User: Here is the target, a SWIM zinc finger family protein from Allobaculum, or possibly one domain of it: MSYWGYSSYVSVDEQMPMAEAYIQKARKKGTLIDPVIADDSRRKICSTWWGDAWCRNLERYSFFSNRLPRGRRYVKNGFVLDLQIQKGVIEGLVQGTTRKPYNVVVRIDPLHPNVAARIQERCEFGISSLDALVNGQFPKDLQDLFASKEGLFPGPHEIHFDCSCPDGASMCKHVAAVMYGTALRLEERPLLLFELRGIDPQSLVEKAIENRLEQMLKNADRPSSRILTENVGDLFGI

And the starting minibinder: GKERKKEIIELLKEIIKDLRKLKKGKIINDIIKELVIMAALGAEKALKIYVKAKIKVFKFNGIDEKIIEKMKKLAKLL

Where do they meet?

Model: The binder's second and third helices lie across the target's loop around Leu32 to Ile37, its charged Glu188 and Arg189, and a helix bearing Val205. All structures and binding outcomes here are computed, not measured.

User: Binder Glu34 forms a salt bridge with target Arg189, and Phe60 rests on target Ile23, Ile33 and Pro35. With lysine in place of Glu34 and tyrosine in place of Phe60, is the predicted effect on affinity positive, negative or null?

Model: Strongly negative, with no reliable pose. Lysine probably repels Arg189, though the hydroxyl may also suit that greasy patch poorly.

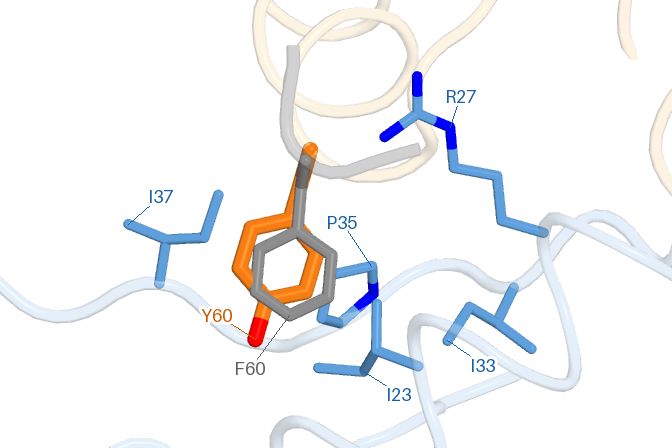
Tyrosine in place of Phe60 near target Ile23, Ile33 and Pro35, with the old side chain gray, the new orange and target residues blue. Throughout, dashed lines are the polar contacts of just the one model drawn; the text goes by what most predictions agree on, which may be fewer bonds.

User: Binder Gly42 grazes target Arg212, and Asn61 hydrogen-bonds to target Ile33's backbone. Do leucine in place of Gly42 and tyrosine in place of Asn61 improve the modelled fit?

Model: No, predicted binding worsens sharply, and the pose is uncertain. Leucine may strain the binder's loop, or tyrosine may forfeit the hydrogen bond.

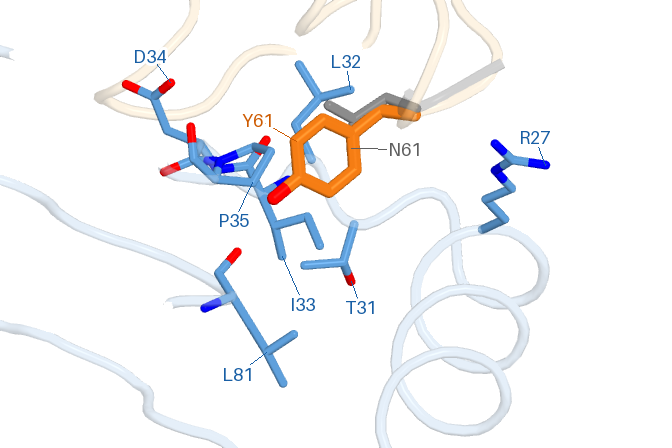
Tyrosine in place of Asn61, overlaid on the parent's pose, near target Leu32 and Ile33.

User: Binder Lys54 pairs with target Asp34 and Glu188, and Val57 touches target Pro35. With glutamate in place of Lys54 and isoleucine in place of Val57, is the binder expected to hold on as well?

Model: No, far less well, with no dependable pose. A negative charge facing two acids is the likelier culprit.

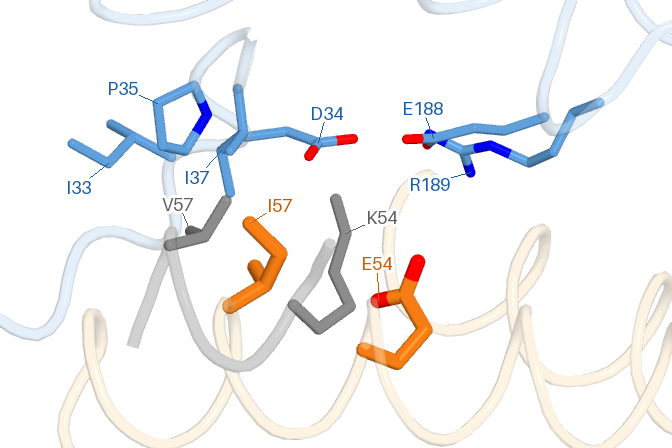
Glutamate in place of Lys54 and isoleucine in place of Val57, near target Asp34, Pro35 and Glu188.

User: Binder Ile37 touches target Val205, and Ala46 brushes target Val134. Are tyrosine in place of Ile37 and glycine in place of Ala46 a predicted upgrade or downgrade?

Model: An upgrade, so this design becomes the parent. Tyrosine reaches target Leu191, Pro201 and Gln202 as well as Val205, and glycine's backbone hydrogen-bonds to target Asn135. The ring plausibly fills spare room, though either edit could contribute.

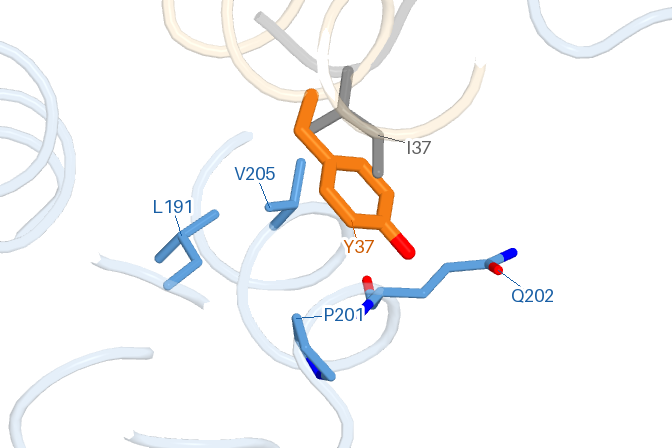
Tyrosine in place of Ile37, among target Leu191, Pro201, Gln202 and Val205.

User: Binder Lys5 skims target Ser224 and Ser225, and Ala53 sits against target Glu188. How do methionine in place of Lys5 and tyrosine in place of Ala53 affect predicted affinity?

Model: Very negatively. Methionine makes little contact. Tyrosine hydrogen-bonds to the backbone of target Pro35 and Ile37, but contacts with target Gln84, Ile85 and Val134 disappear. Its bulk may shift the binder.

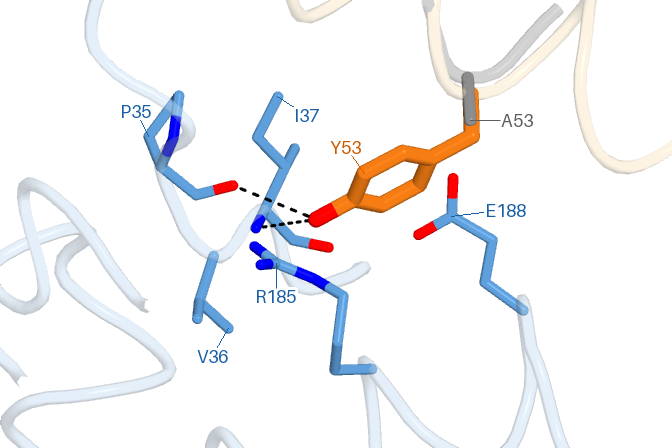
Tyrosine in place of Ala53, near target Pro35, Ile37 and Glu188.

User: Binder Lys45 makes a backbone hydrogen bond to target Asn135. Do proline in place of Lys45 and lysine in place of Asn61, the partner of target Ile33, improve complementarity?

Model: No, predicted binding is much worse, with no trustworthy pose. Proline lacks a backbone NH and lysine lacks asparagine's short amide, so both hydrogen bonds may suffer.

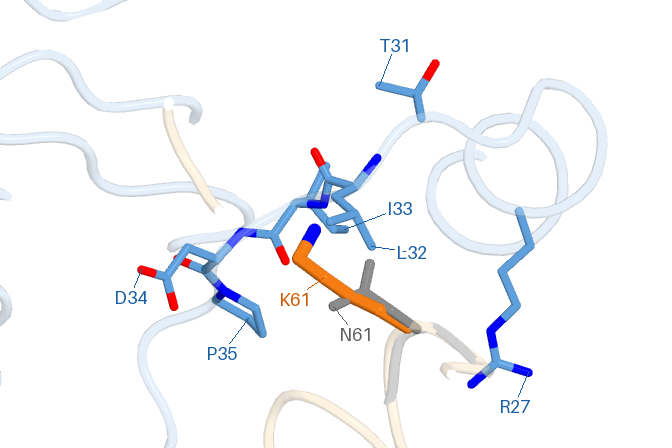
Lysine in place of Asn61, overlaid on the parent's pose, near target Leu32 and Ile33.

User: Binder Ala43 nestles against target Val134. With lysine in place of Ala43 and threonine in place of Lys45, beside target Asn135, does the modelled hold stay as good?

Model: No, it is far weaker, and the placement is unclear. A long, charged side chain may not fit against Val134.

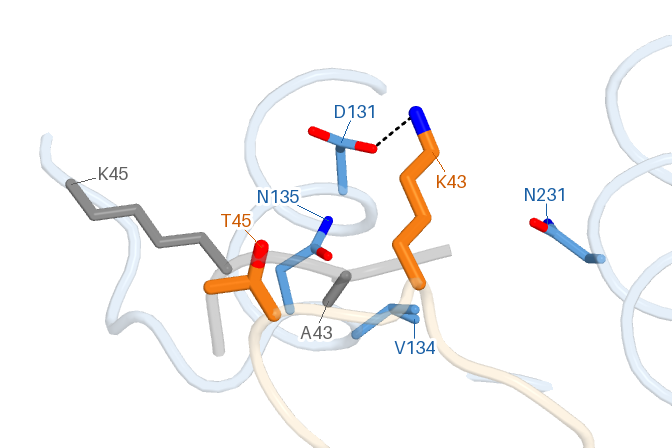
Lysine in place of Ala43 and threonine in place of Lys45, near target Val134 and Asn135.

User: Binder Met38 also touches target Val134. Are leucine in place of Met38 and threonine in place of Asn61, on the target's loop, an expected upgrade or downgrade?

Model: A steep downgrade, lacking a convincing pose. Threonine may be too short to reach target Ile33's backbone, though leucine could share the blame.

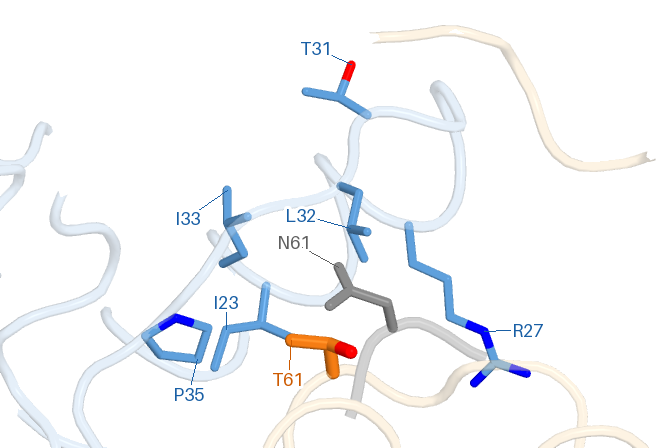
Threonine in place of Asn61, near target Leu32, Ile33 and Pro35.

User: Binder Ile27 contacts target Leu32, Ile33, Asp34 and Gln84, while Tyr50 lies against target Glu188 and Arg189. What is the predicted effect of valine in place of Ile27 and phenylalanine in place of Tyr50?

Model: Positive, and both edits carry forward. Valine keeps the loop contacts but leaves Gln84, and phenylalanine keeps Arg189. Both preserve nonpolar packing, but the contacts don't explain the gain.

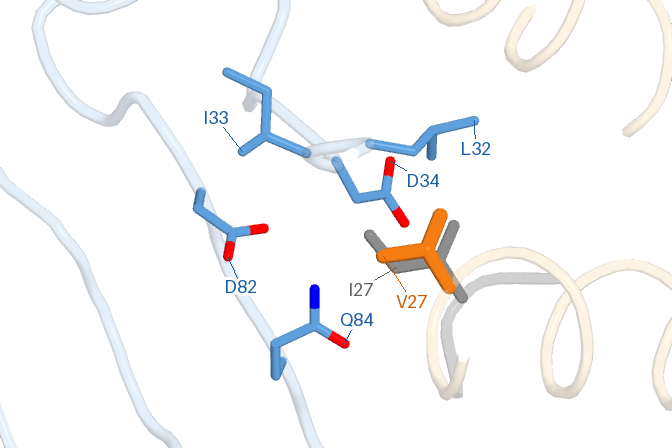
Valine in place of Ile27, near target Leu32, Ile33, Asp34 and Gln84.

User: Binder Arg20 hydrogen-bonds to target Phe236's backbone. Do methionine in place of Arg20 and glutamate in place of Val27, on that loop, improve the modelled fit?

Model: No, predicted binding drops greatly, with no settled pose. Methionine's side chain cannot donate that bond, and glutamate probably sits badly beside target Leu32 and Asp34.

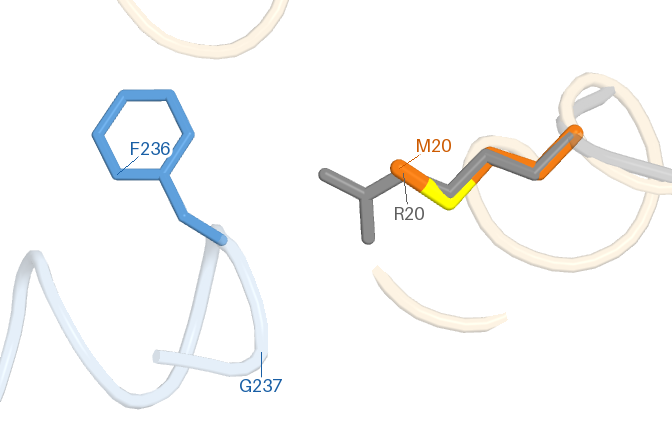
Methionine in place of Arg20, overlaid on the parent's pose, near target Phe236.

User: Binder Leu41 touches target Val205, and its backbone bonds to target Arg212. With isoleucine in place of Leu41 and aspartate in place of Asn61, by target Ile33, is the predicted grip as good?

Model: No, it is much poorer, and the pose is unreliable. Aspartate cannot donate a hydrogen bond as asparagine does, and isoleucine's branching may disturb the helix end.

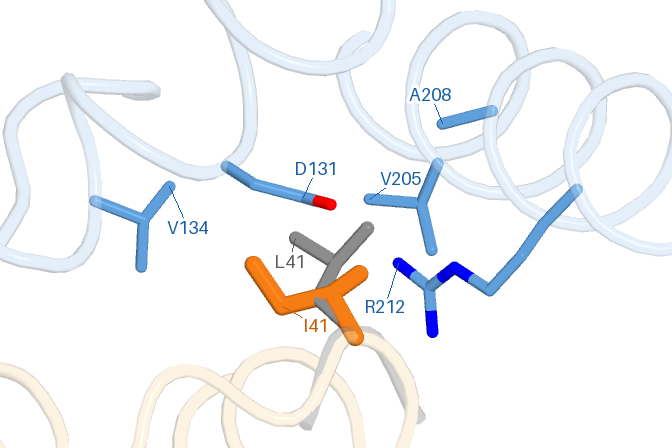
Isoleucine in place of Leu41, overlaid on the parent's pose, near target Val134, Val205 and Arg212.

User: Binder Lys56 leans on target Ile37. Are tyrosine in place of Lys56 and isoleucine in place of Lys45, bonded to target Asn135, a modelled upgrade or downgrade?

Model: A large downgrade. Tyrosine keeps its contact, but isoleucine only grazes Asn135. Losing that backbone bond may contribute.

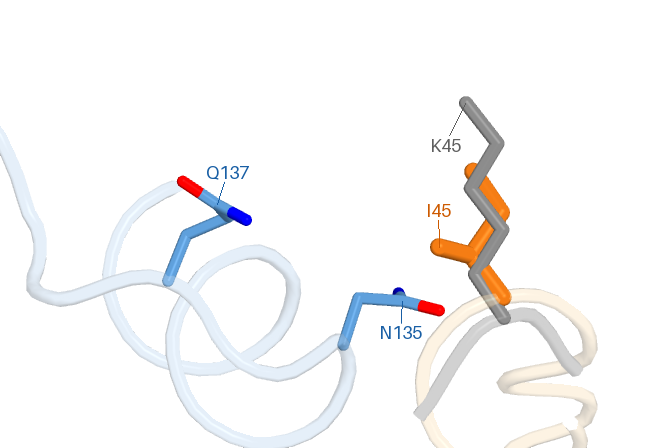
Isoleucine in place of Lys45, near target Asn135 and Gln137.

User: Binder Ile63 touches target Leu32. How do alanine in place of Ile63 and methionine in place of Leu41, on target Val205, affect expected affinity?

Model: Negatively, though less severely. Methionine adds target Val134 and Ala208, but alanine loses Leu32 and binder Met38 loses Val134. Those losses may outweigh the additions.

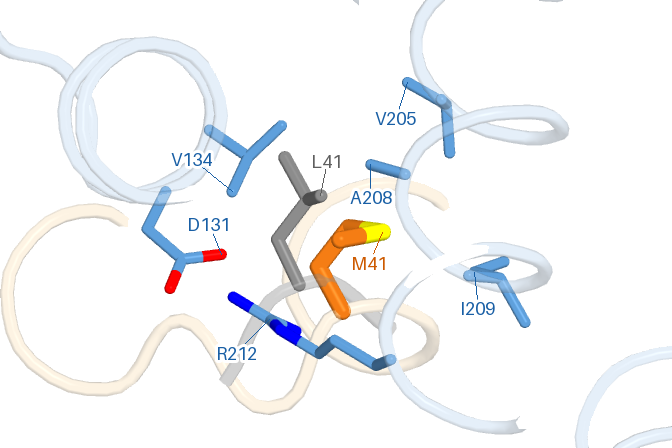
Methionine in place of Leu41, near target Val134, Val205, Ala208 and Arg212.

User: Do glutamate in place of Lys45 and threonine in place of Asn61, the partners of target Asn135 and Ile33, improve complementarity?

Model: No, predicted binding worsens greatly. Glutamate still touches Asn135 and threonine meets target Pro35, but both hydrogen bonds vanish, which probably explains the drop.

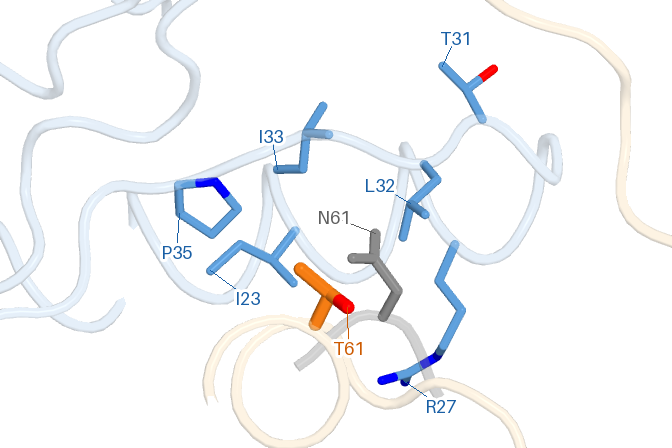
Threonine in place of Asn61, near target Ile33 and Pro35.

User: Binder Tyr37 covers target Pro201, Gln202 and Val205. With valine in place of Tyr37 and asparagine in place of Glu34, target Arg189's partner, should the binder hold on as well?

Model: No, its predicted hold is far weaker. Valine reaches only Val205, and the salt bridge becomes a neutral hydrogen bond. Both changes plausibly cost something.

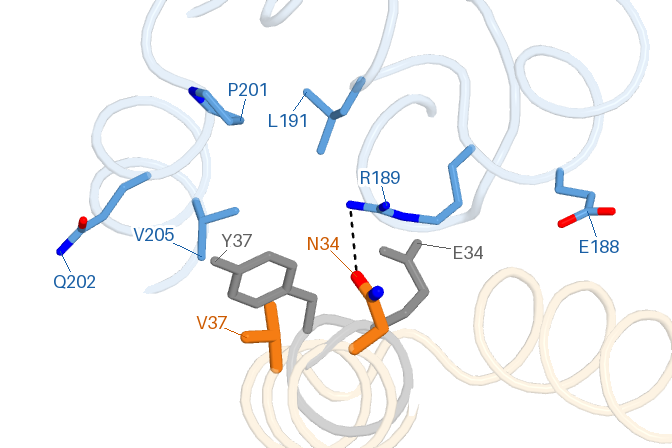
Valine in place of Tyr37 and asparagine in place of Glu34, near target Arg189, Pro201 and Val205.

User: Binder Ile49 brushes target Glu187 and Glu188. Is leucine in place of Ile49, again with asparagine in place of Glu34, a predicted upgrade or downgrade?

Model: A major downgrade. Leucine makes little contact, and asparagine again only hydrogen-bonds to target Arg189. With binder Tyr37 intact, suspicion falls on the missing charge.

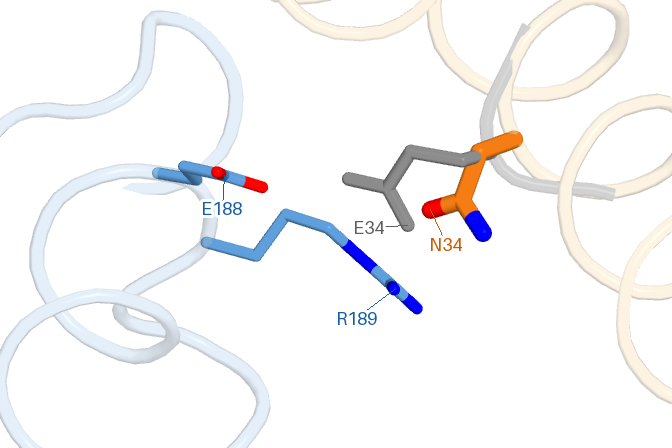
Asparagine in place of Glu34, near target Glu188 and Arg189.

User: Binder Val36 touches target Phe236, and Phe60 rests on target Ile23, Ile33 and Pro35. What is the predicted effect of lysine in place of Val36 and isoleucine in place of Phe60?

Model: Positive, so both are kept. Lysine has no lasting contact, and isoleucine trades target Ile33 for Ile37. Binder Tyr37 gains a hydrogen bond to target Gln202, while binder Ile63 leaves target Leu32. A compact hydrophobe may seat better, though neither edit is isolated.

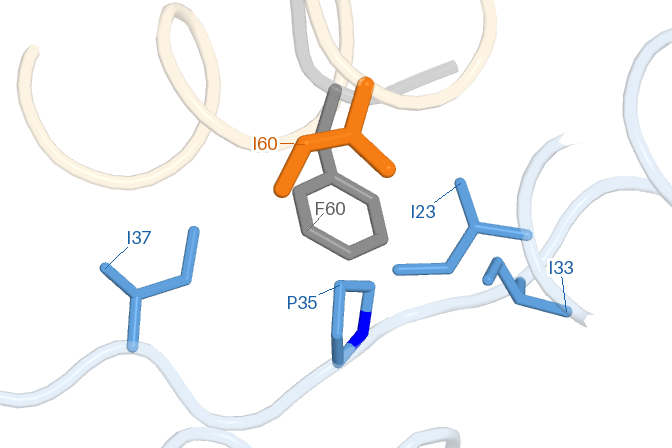
Isoleucine in place of Phe60, near target Ile23, Pro35 and Ile37.

User: Which design comes out best?

Model: That one, carrying Val27, Lys36, Tyr37, Gly46, Phe50 and Ile60. It is predicted to bind far better than the start, with a confidently modelled interface: GKERKKEIIELLKEIIKDLRKLKKGKVINDIIKELKYMAALGAEKGLKIFVKAKIKVFKINGIDEKIIEKMKKLAKLL

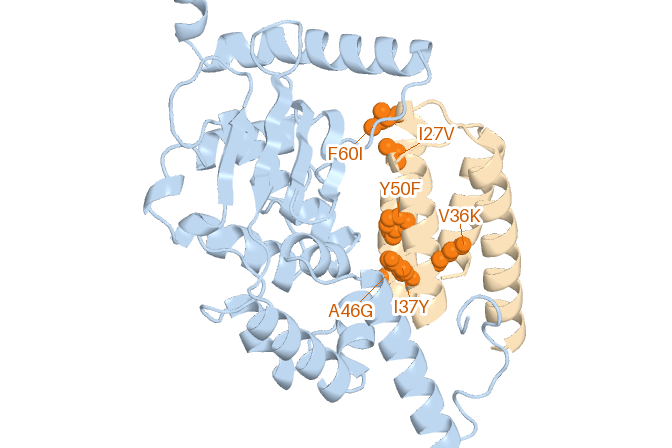
The final complex, with the target pale blue, the binder pale orange and side chains changed from the start as orange spheres.

User: So what does this target want?

Model: The edits came in pairs, so each preference is an inference. The predictions favor compact hydrophobes at binder positions 27 and 60 on the target's Leu32 to Ile37 loop, with Asn61 bonding to its backbone. They favor tyrosine at 37 over target Pro201 and Val205, leucine at 41, and phenylalanine at 50 against target Arg189.

They also favor matched charges, binder Glu34 facing target Arg189 and binder Lys54 facing target Asp34 and Glu188, plus binder Lys45 beside target Asn135. They argue against reversing those charges, neutralizing Glu34, replacing Lys45 or Asn61, putting an acid at 27, or adding bulk at 43 and 53.